Design review of a minibinder against a beetle VHS domain

The target is a VHS domain-containing protein from Cucujiformia, a group of beetles, and the sequence used may be just one domain of it. The site is a mostly helical surface where hydrophobic side chains lie among charged ones, with loops at its edges.

Target sequence: MGLFGTSNDVVIADEVERATNENNVDDAWDQIIAVCDKAGKAAEEAKSYLRAIVKRLYNADPHIAIQAVTLLDACVKNSGRLFHVEVASREFENDFLKLQSKAHATVSKKLREALKRWAENEFKSDQQLNLIPSLYTKLKNSGVDFSSEMVS

Starting binder, 77 residues: QLSASERLNLFFEFLKEQFEEFFKENGGDDEAYDELLEKLLKLLKEEFSDESEEYIKRPERFIKKYFKSEYKSAKNQ

The predicted pose of the binder on its target:
């Protein structure tokens, strides 16, 4: 029964908020590491962590949202298949597309850069995860720019 | 003076710089990568020698996965 003062989702949201806090001067790697470890343990945790991270991506403060991109990318690299399955979902695809129009330009650009790397690496060889490579291909074919800026 | 948390954050940024320099000099050389990884893990243990082995286990696992992914991605570009 939901009569206790906290739920697992509240704890997860708090952890993600600390890892993406506006007062963090640099990326909070100790907190990022802890989130990645927990986000890979079980499907329910992976789903809850991903939802919490996506909520931070929508934040109007670009400093928070940029840290959330770093956290998401770290989880893709470290949390394993249980997390990848949640990322390769219709729910995340819809949020990704909304963020391209709603997020700060820097945040949307970093997300596009991450999507390209994910499609080419972590998600490329698995039919169950094909939604991520498919999303990348659809956006690329529609004319979305995935090139990285270079400082000459 | 710095907390373990603050030291880990700074140490990770240092590791990223080391990986960046490694790739400039060595490219996609698997043997050199294995040597870099061994060096980075040794530095982790030295930097946090005042912490328990249990404390170090999670950063160690993360470093192995994170930089393997970075290396693999960099080789593909």
């Amino acid at each position: 029964m939901g009569l206790f003062g906290t739920s697992n989702d509240v704890v997860i949201a708090d952890e993600v908020e600390r890892a993406t806090n506006e007062n963090n001067v640099d990326d909070a790697w100790d907190q990022i590491i802890a989130v990645c470890d927990k986000a890979g343990k079980a499907a329910e945790e992976a789903k809850s962590y991903l939802r919490a991270i996506v909520k931070r991506l929508y934040n109007a403060d670009p400093h928070i949202a940029i840290q959330a991109v770093t956290l998401l990318d770290a989880c893709v690299k470290n949390s394993g298949r249980l997390f990848h399955v949640e990322v390769a979902s219709r729910e995340f695809e819809n949020d990704f597309l909304k963020l391209q129009s709603k997020a700060h330009a820097t945040v949307s650009k970093k997300l596009r850069e991450a999507l390209k790397r994910w499609a080419e690496n972590e998600f490329k060889s698995d039919q169950q995860l094909n939604l991520i490579p498919s999303l990348y291909t659809k956006l690329k074919n529609s004319g979305v720019d995935f090139s990285s800026e270079m400082v000459s | 003076q710095l907390s373990a948390s603050e030291r880990l954050n700074l140490f990770f940024e240092f590791l990223k710089e080391q990986f960046e320099e490694f790739f400039k000099e060595n490219g996609g050389d698997d043997e050199a990568y294995d040597e870099l990884l061994e060096k980075l893990l040794k530095l982790l243990k030295e930097e946090f020698s005042d912490e328990s082995e249990e404390y170090i286990k999670r950063p160690e696992r993360f470093i192995k996965k994170y930089f393997k992914s970075e290396y693999k991605s960099a080789k593909n570009q």

The binder's first helix lies along target residues Asp27 to Asp30. Its third helix crosses the target's Trp29, Ile33 and Asp37, then passes Lys77 and Asn78 to reach Asn121 and Glu122. Nothing here is measured experimentally: structures and binding effects alike are computational predictions. Each variant is made from, and compared with, the current lead, initially the starting binder.

1. F12W/R58K/F62N makes predicted binding much weaker, and the model finds no reliable placement for the variant. In the current lead, Phe12 on the first helix rests on the target's Trp29. On the third helix, Arg58 forms a salt bridge with target Asp37, while Phe62 covers Trp29, Ile33, Cys36, Ala74 and Asn78. Small, polar asparagine seems a poor replacement on that largely hydrophobic patch, but the edits cannot be judged separately.

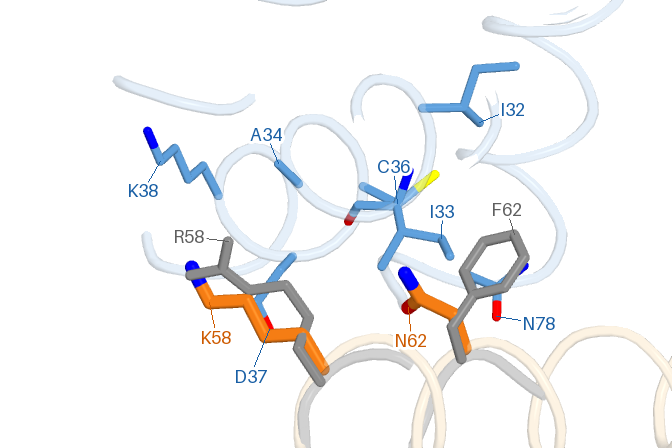
F62N and R58K overlaid on the earlier pose near target Ile33, Cys36, Asp37 and Asn78, with old side chains gray, new ones orange and target residues blue. Throughout, dashed lines are the polar contacts of just the one model drawn; some don't hold up in repeat predictions, and the text doesn't count them.

2. With R58H alone, computed binding goes down sharply. Arg58 lies along the target's Ile33 and Ala34 and pairs with Asp37. Histidine is shorter and mostly neutral, and its rigid ring may fit this surface poorly, though the variant's position is too uncertain to tell.

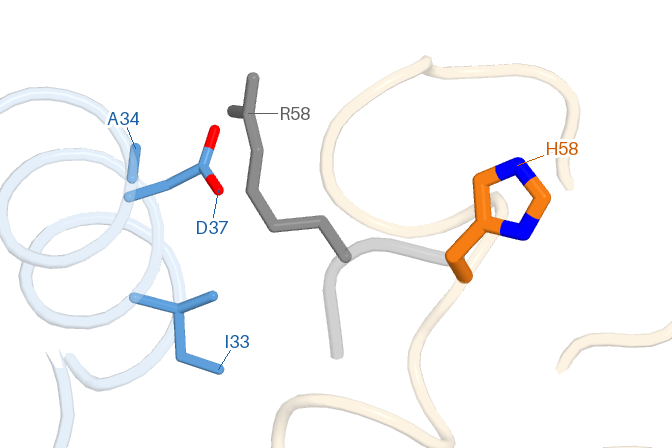
R58H overlaid on the earlier pose, beside target Ile33, Ala34 and Asp37.

3. N9Y is far less likely to bind, by the model. Asn9, on the first helix, sits against the target's Ala28 and hydrogen-bonds to the backbone of Trp29 and Asp30. A bulky tyrosine probably cannot reproduce those close polar contacts, and no dependable complex emerges.

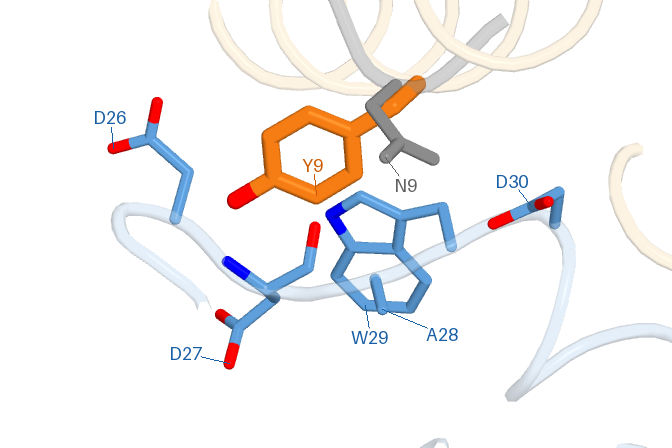
N9Y overlaid on the earlier pose, beside target Ala28, Trp29 and Asp30.

4. S5E increases predicted affinity and becomes the current lead. Near the start of the first helix, Ser5 hydrogen-bonds to the target's Asp30, whereas Glu5 lies against it. Bringing acids together does not explain a gain. Contacts added elsewhere may contribute: binder Tyr66 now reaches target Ala74, and binder Ser73 hydrogen-bonds to Asn121.

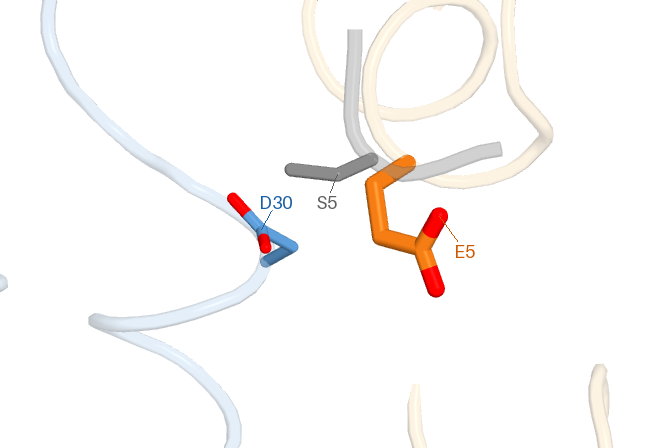
S5E beside target Asp30.

5. N9V/Y66K/E70D is predicted to be severely damaging, leaving the binding mode unresolved. Valine lacks the amide that Asn9 offers the target's backbone. On the third helix, lysine replaces the Tyr66 ring that spans target Trp29, Ala74 and Lys77, and aspartate shortens the acid paired with Lys77. Any of these could be responsible.

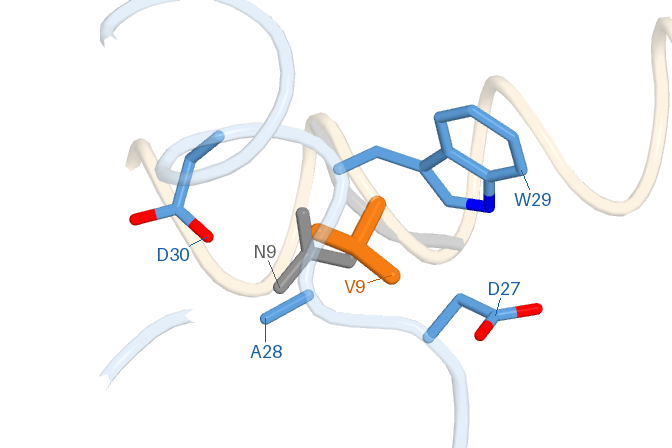
N9V overlaid on the earlier pose, beside target Ala28, Trp29 and Asp30.

6. For K65R/Y66M/E70T, predicted binding is much weaker. These third-helix positions face the target's Lys77 and Asn78, with Lys65 resting on the latter. Arginine keeps that residue's charge, but methionine gives up the aromatic face of Tyr66 and threonine cannot form the Glu70 salt bridge. Without a credible model of the complex, their shares are unknown.

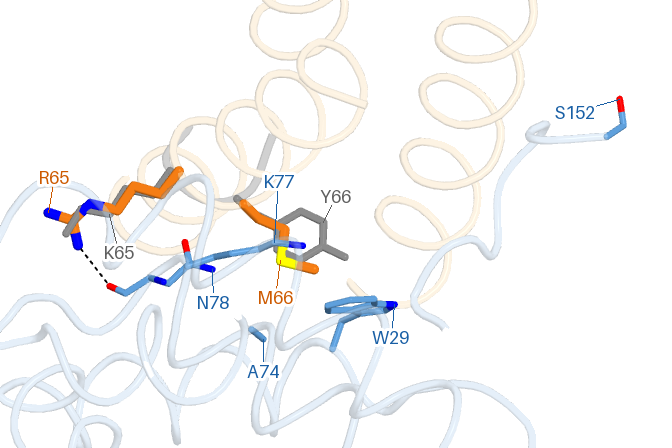
Y66M and K65R near target Trp29, Ala74, Lys77 and Asn78.

7. L8V lowers computed binding steeply. Leu8, on the first helix, leans on the target's Asp30. Valine is shorter and less favorable in a helix, which may loosen this contact in the current lead, but the model cannot place the variant with confidence.

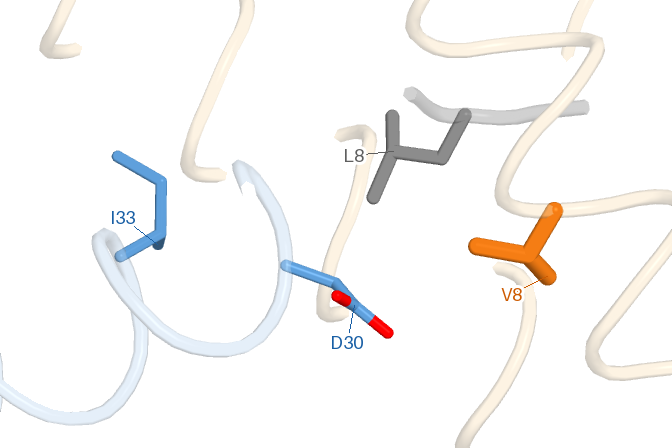
L8V near target Asp30 and Ile33.

8. The model rates F12Y/P59M/S69K far less likely to bind and settles on no clear pose. Tyrosine adds a hydroxyl to the ring facing target Trp29. On the third helix, methionine replaces a proline that only grazes Ile33, and lysine replaces Ser69, which touches the target's Lys77 and hydrogen-bonds to Glu122. Repulsion from Lys77 is one possible cause among several.

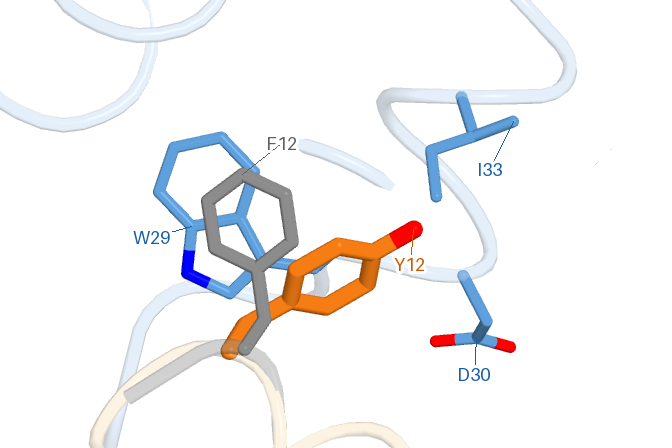
F12Y overlaid on the earlier pose, near target Trp29, Asp30 and Ile33.

9. With F12V, predicted affinity decreases greatly. Valine offers much less surface to the target's Trp29 than Phe12 does. The current lead may depend on that ring contact, although no trustworthy structure of the variant is available to show it.

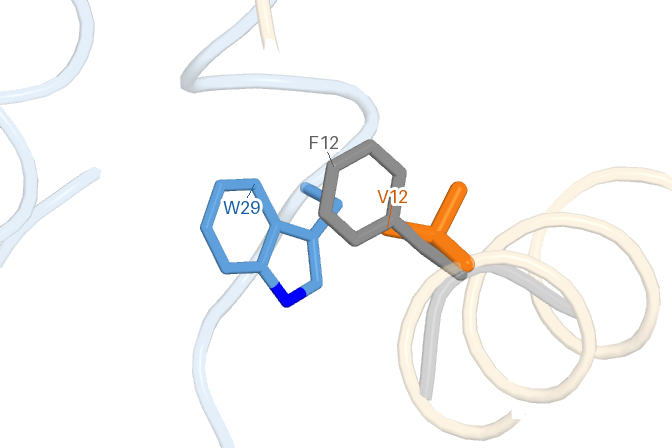
F12V overlaid on the earlier pose, beside target Trp29.

10. F23Y/K65F/S69N sends computed binding far down, with no convincing bound arrangement. Phe23, on the first helix, has no steady contact with the target. The other edits put a rigid ring where Lys65 meets target Asn78 and enlarge Ser69 between Lys77 and Glu122. Crowding there is plausible, as is a disturbance within the binder itself.

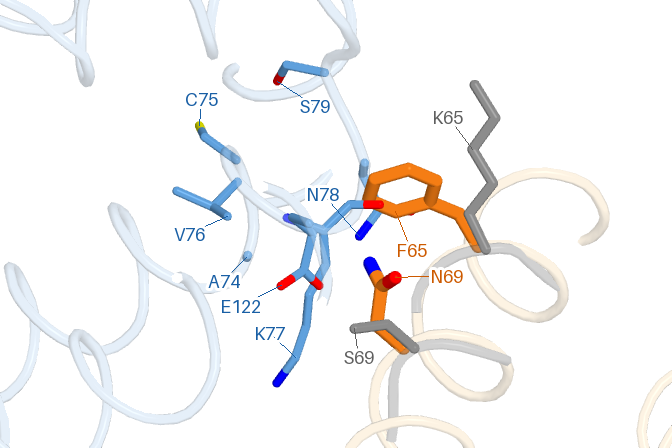
K65F and S69N overlaid on the earlier pose, near target Lys77, Asn78 and Glu122.

11. F12L is predicted to be highly damaging. Leucine preserves more hydrophobic bulk than valine, yet the model again fails to seat the binder reliably. In this background, the flat Phe12 ring seems to suit the target's Trp29 better than either branched side chain.

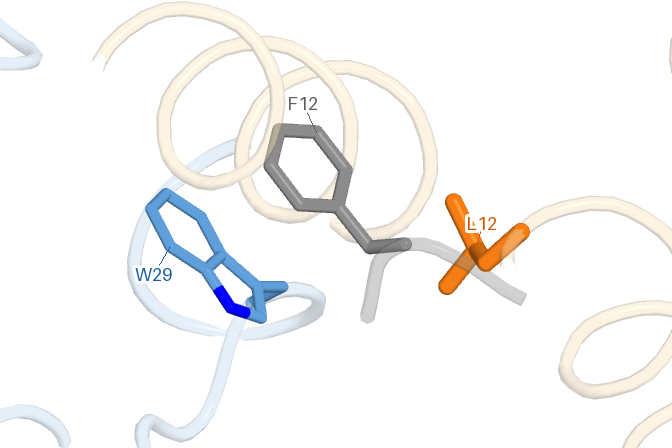
F12L overlaid on the earlier pose, beside target Trp29.

12. E70Q makes predicted binding much weaker. Gln70 still lies against the target's Lys77, but the salt bridge is gone. Because the side chains are nearly the same shape, the result suggests that pairing with Lys77 outweighs any repulsion between Glu70 and the target's nearby Asp73.

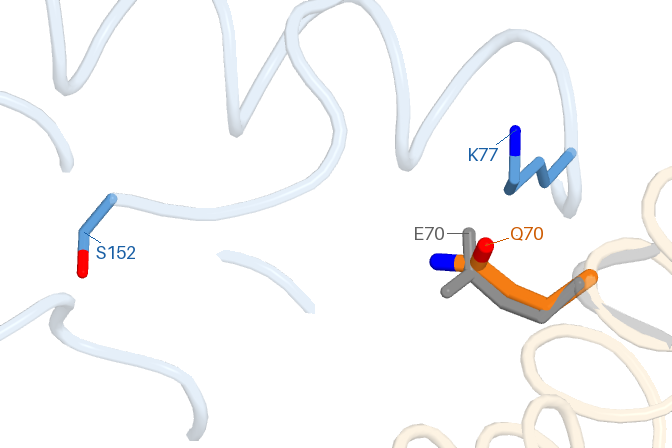
E70Q beside target Lys77.

13. Computed binding goes up with P59V, which joins S5E in the current lead. Valine, like proline, only brushes the target's Ile33. Meanwhile, binder Asn9 loses its hydrogen bond to the Asp30 backbone and binder Arg61 its salt bridge with Asp37, so the contacts do not account for the gain. Removing proline restores a backbone NH and may steady the third helix.

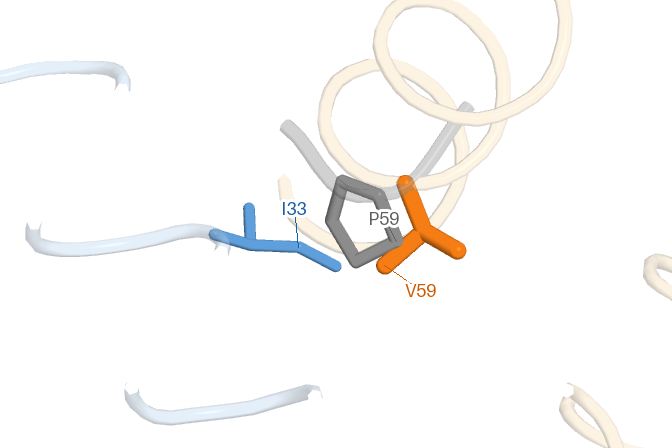
P59V beside target Ile33.

14. K16L/R58I/R61L is predicted to be tolerated, with binding about unchanged, and is not carried forward. On the first helix, Leu16 rests on target Trp29, which Lys16 only skims. Ile58 gives up the Asp37 salt bridge and has little contact with Ile33, while Leu61 remains peripheral. Binder Asn9 regains its bond to the Asp30 backbone. Gains and losses may cancel, and the salt bridge appears dispensable in this combination.

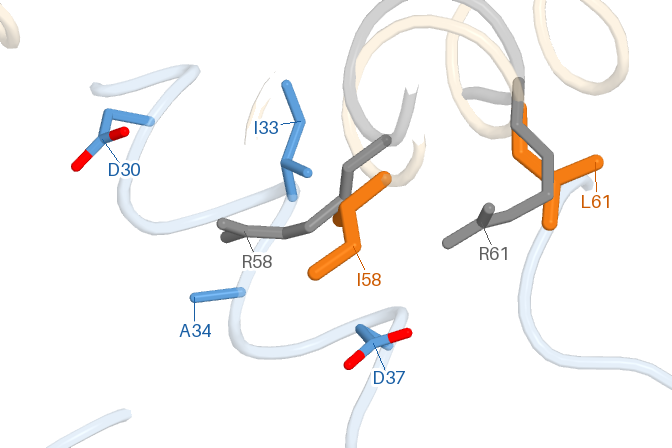
R58I and R61L near target Ile33, Ala34 and Asp37.

15. K72N leaves predicted affinity essentially the same. Late in the third helix, both lysine and asparagine make only glancing contact with the target's Asn121, so the charge probably matters little here. The current lead keeps Lys72.

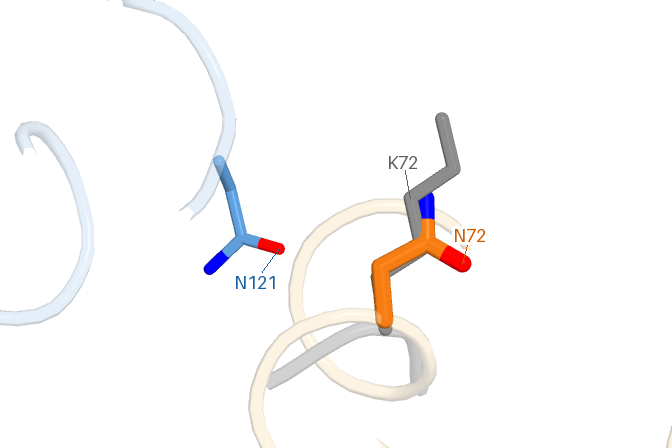
K72N beside target Asn121.

16. With E70L, predicted binding is weaker. Leucine can lie along the hydrocarbon stem of the target's Lys77 but cannot pair with its charged tip. As with glutamine, contact survives without the salt bridge, again pointing to the value of the acid.

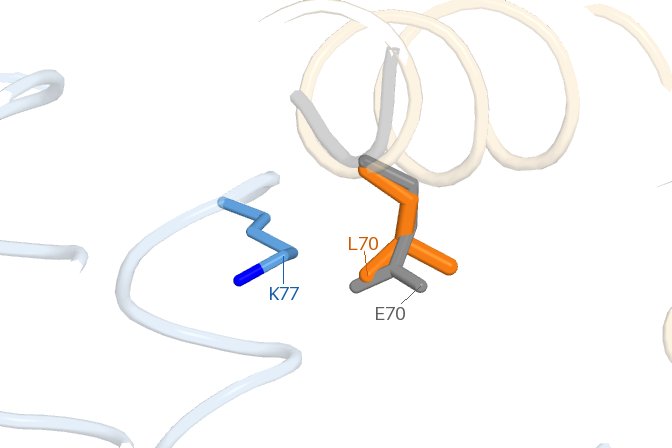
E70L beside target Lys77.

17. L8V/F12V/Y55K is predicted to be advantageous and becomes the current lead. Val8 keeps contact with target Asp30 but loses Trp29, and Val12 still meets Trp29. On the third helix, Lys55 forms a salt bridge with Asp30, which Tyr55 hardly reaches. Binder Glu13 and Lys16 close onto Trp29, and Asn9 recovers its bond to the Asp30 backbone. Each valine alone is predicted to be very damaging in an earlier lead, so context matters. The new salt bridge may compensate, but Y55K is never tested alone, and P59V is now present too.

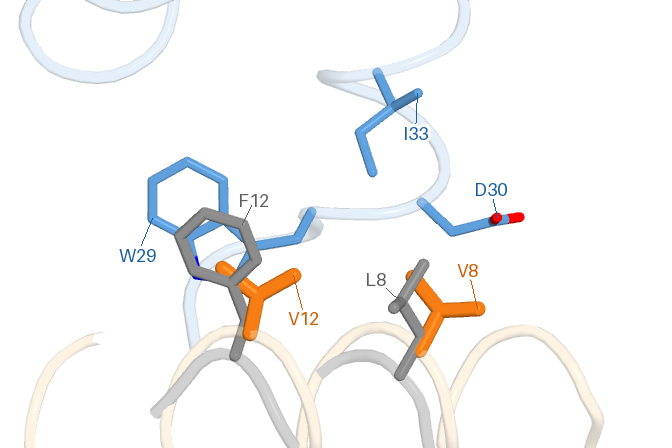
L8V and F12V near target Trp29, Asp30 and Ile33.

18. R58V decreases predicted affinity markedly. Arg58 lies across the target's Ile33 and Asp37, whereas valine reaches only Ile33. Binder Glu13 and Lys16 also lose their packing against Trp29, and binder Ser73 leaves Arg117. The shorter side chain may let the whole binder shift, a cost that the accompanying edits could have masked for isoleucine in variant 14.

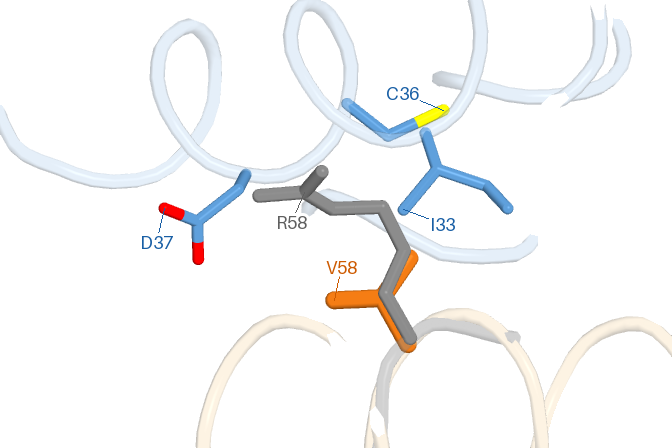
R58V near target Ile33, Cys36 and Asp37, with the old binder overlaid on the new pose.

19. N9M is much less likely to bind, by the model, and yields no well-defined complex. Methionine is flexible but cannot replace the hydrogen bonds from Asn9 to the backbone of target Trp29 and Asp30. Together with the tyrosine result, this suggests that the small amide is what counts.

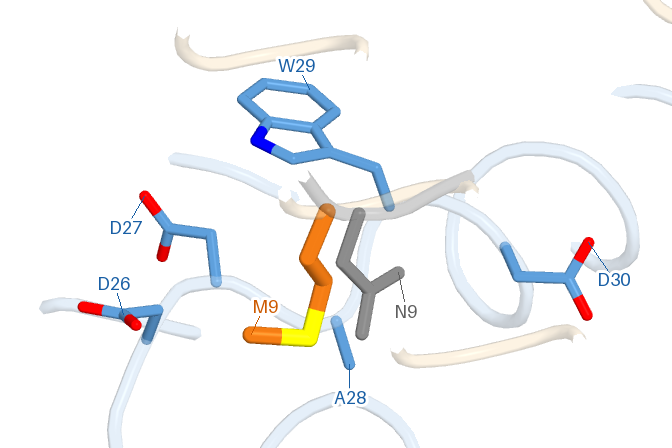
N9M overlaid on the earlier pose, beside target Ala28, Trp29 and Asp30.

The best design overall is variant 17, carrying S5E/L8V/F12V/Y55K/P59V. Its predicted binding is far stronger than that of the starting binder, and its interface is modelled with confidence.

Final sequence: QLSAEERVNLFVEFLKEQFEEFFKENGGDDEAYDELLEKLLKLLKEEFSDESEEKIKRVERFIKKYFKSEYKSAKNQ

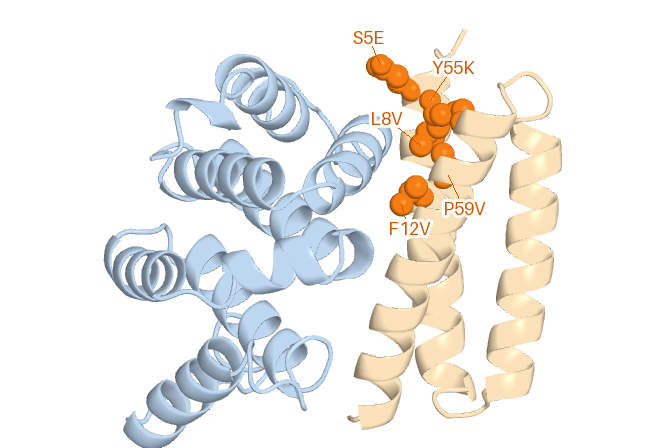
The final complex, with the target pale blue, the binder pale orange and side chains that differ from the start as orange spheres.

The predictions favor a binder that surrounds the target's Trp29 and pairs with the charges around it. The clearest preferences are binder Asn9 for backbone hydrogen bonds, Glu70 for target Lys77, and a long Arg58 across Ile33 and Asp37. Aromatic Phe62 and Tyr66 cover the hydrophobic center, and small Ser69 fits between target Lys77 and Glu122, although these are only ever changed alongside other edits.

Glutamate at binder position 5 and valine at 59 each improve predicted binding, for reasons the contacts leave unclear. Lys55 suits the target's Asp30, but its support comes from a combination with Val8 and Val12. The predictions argue against shrinking positions 8 or 12 in isolation, putting a large hydrophobic residue at 9, neutralizing 70, or shortening 58 without other changes.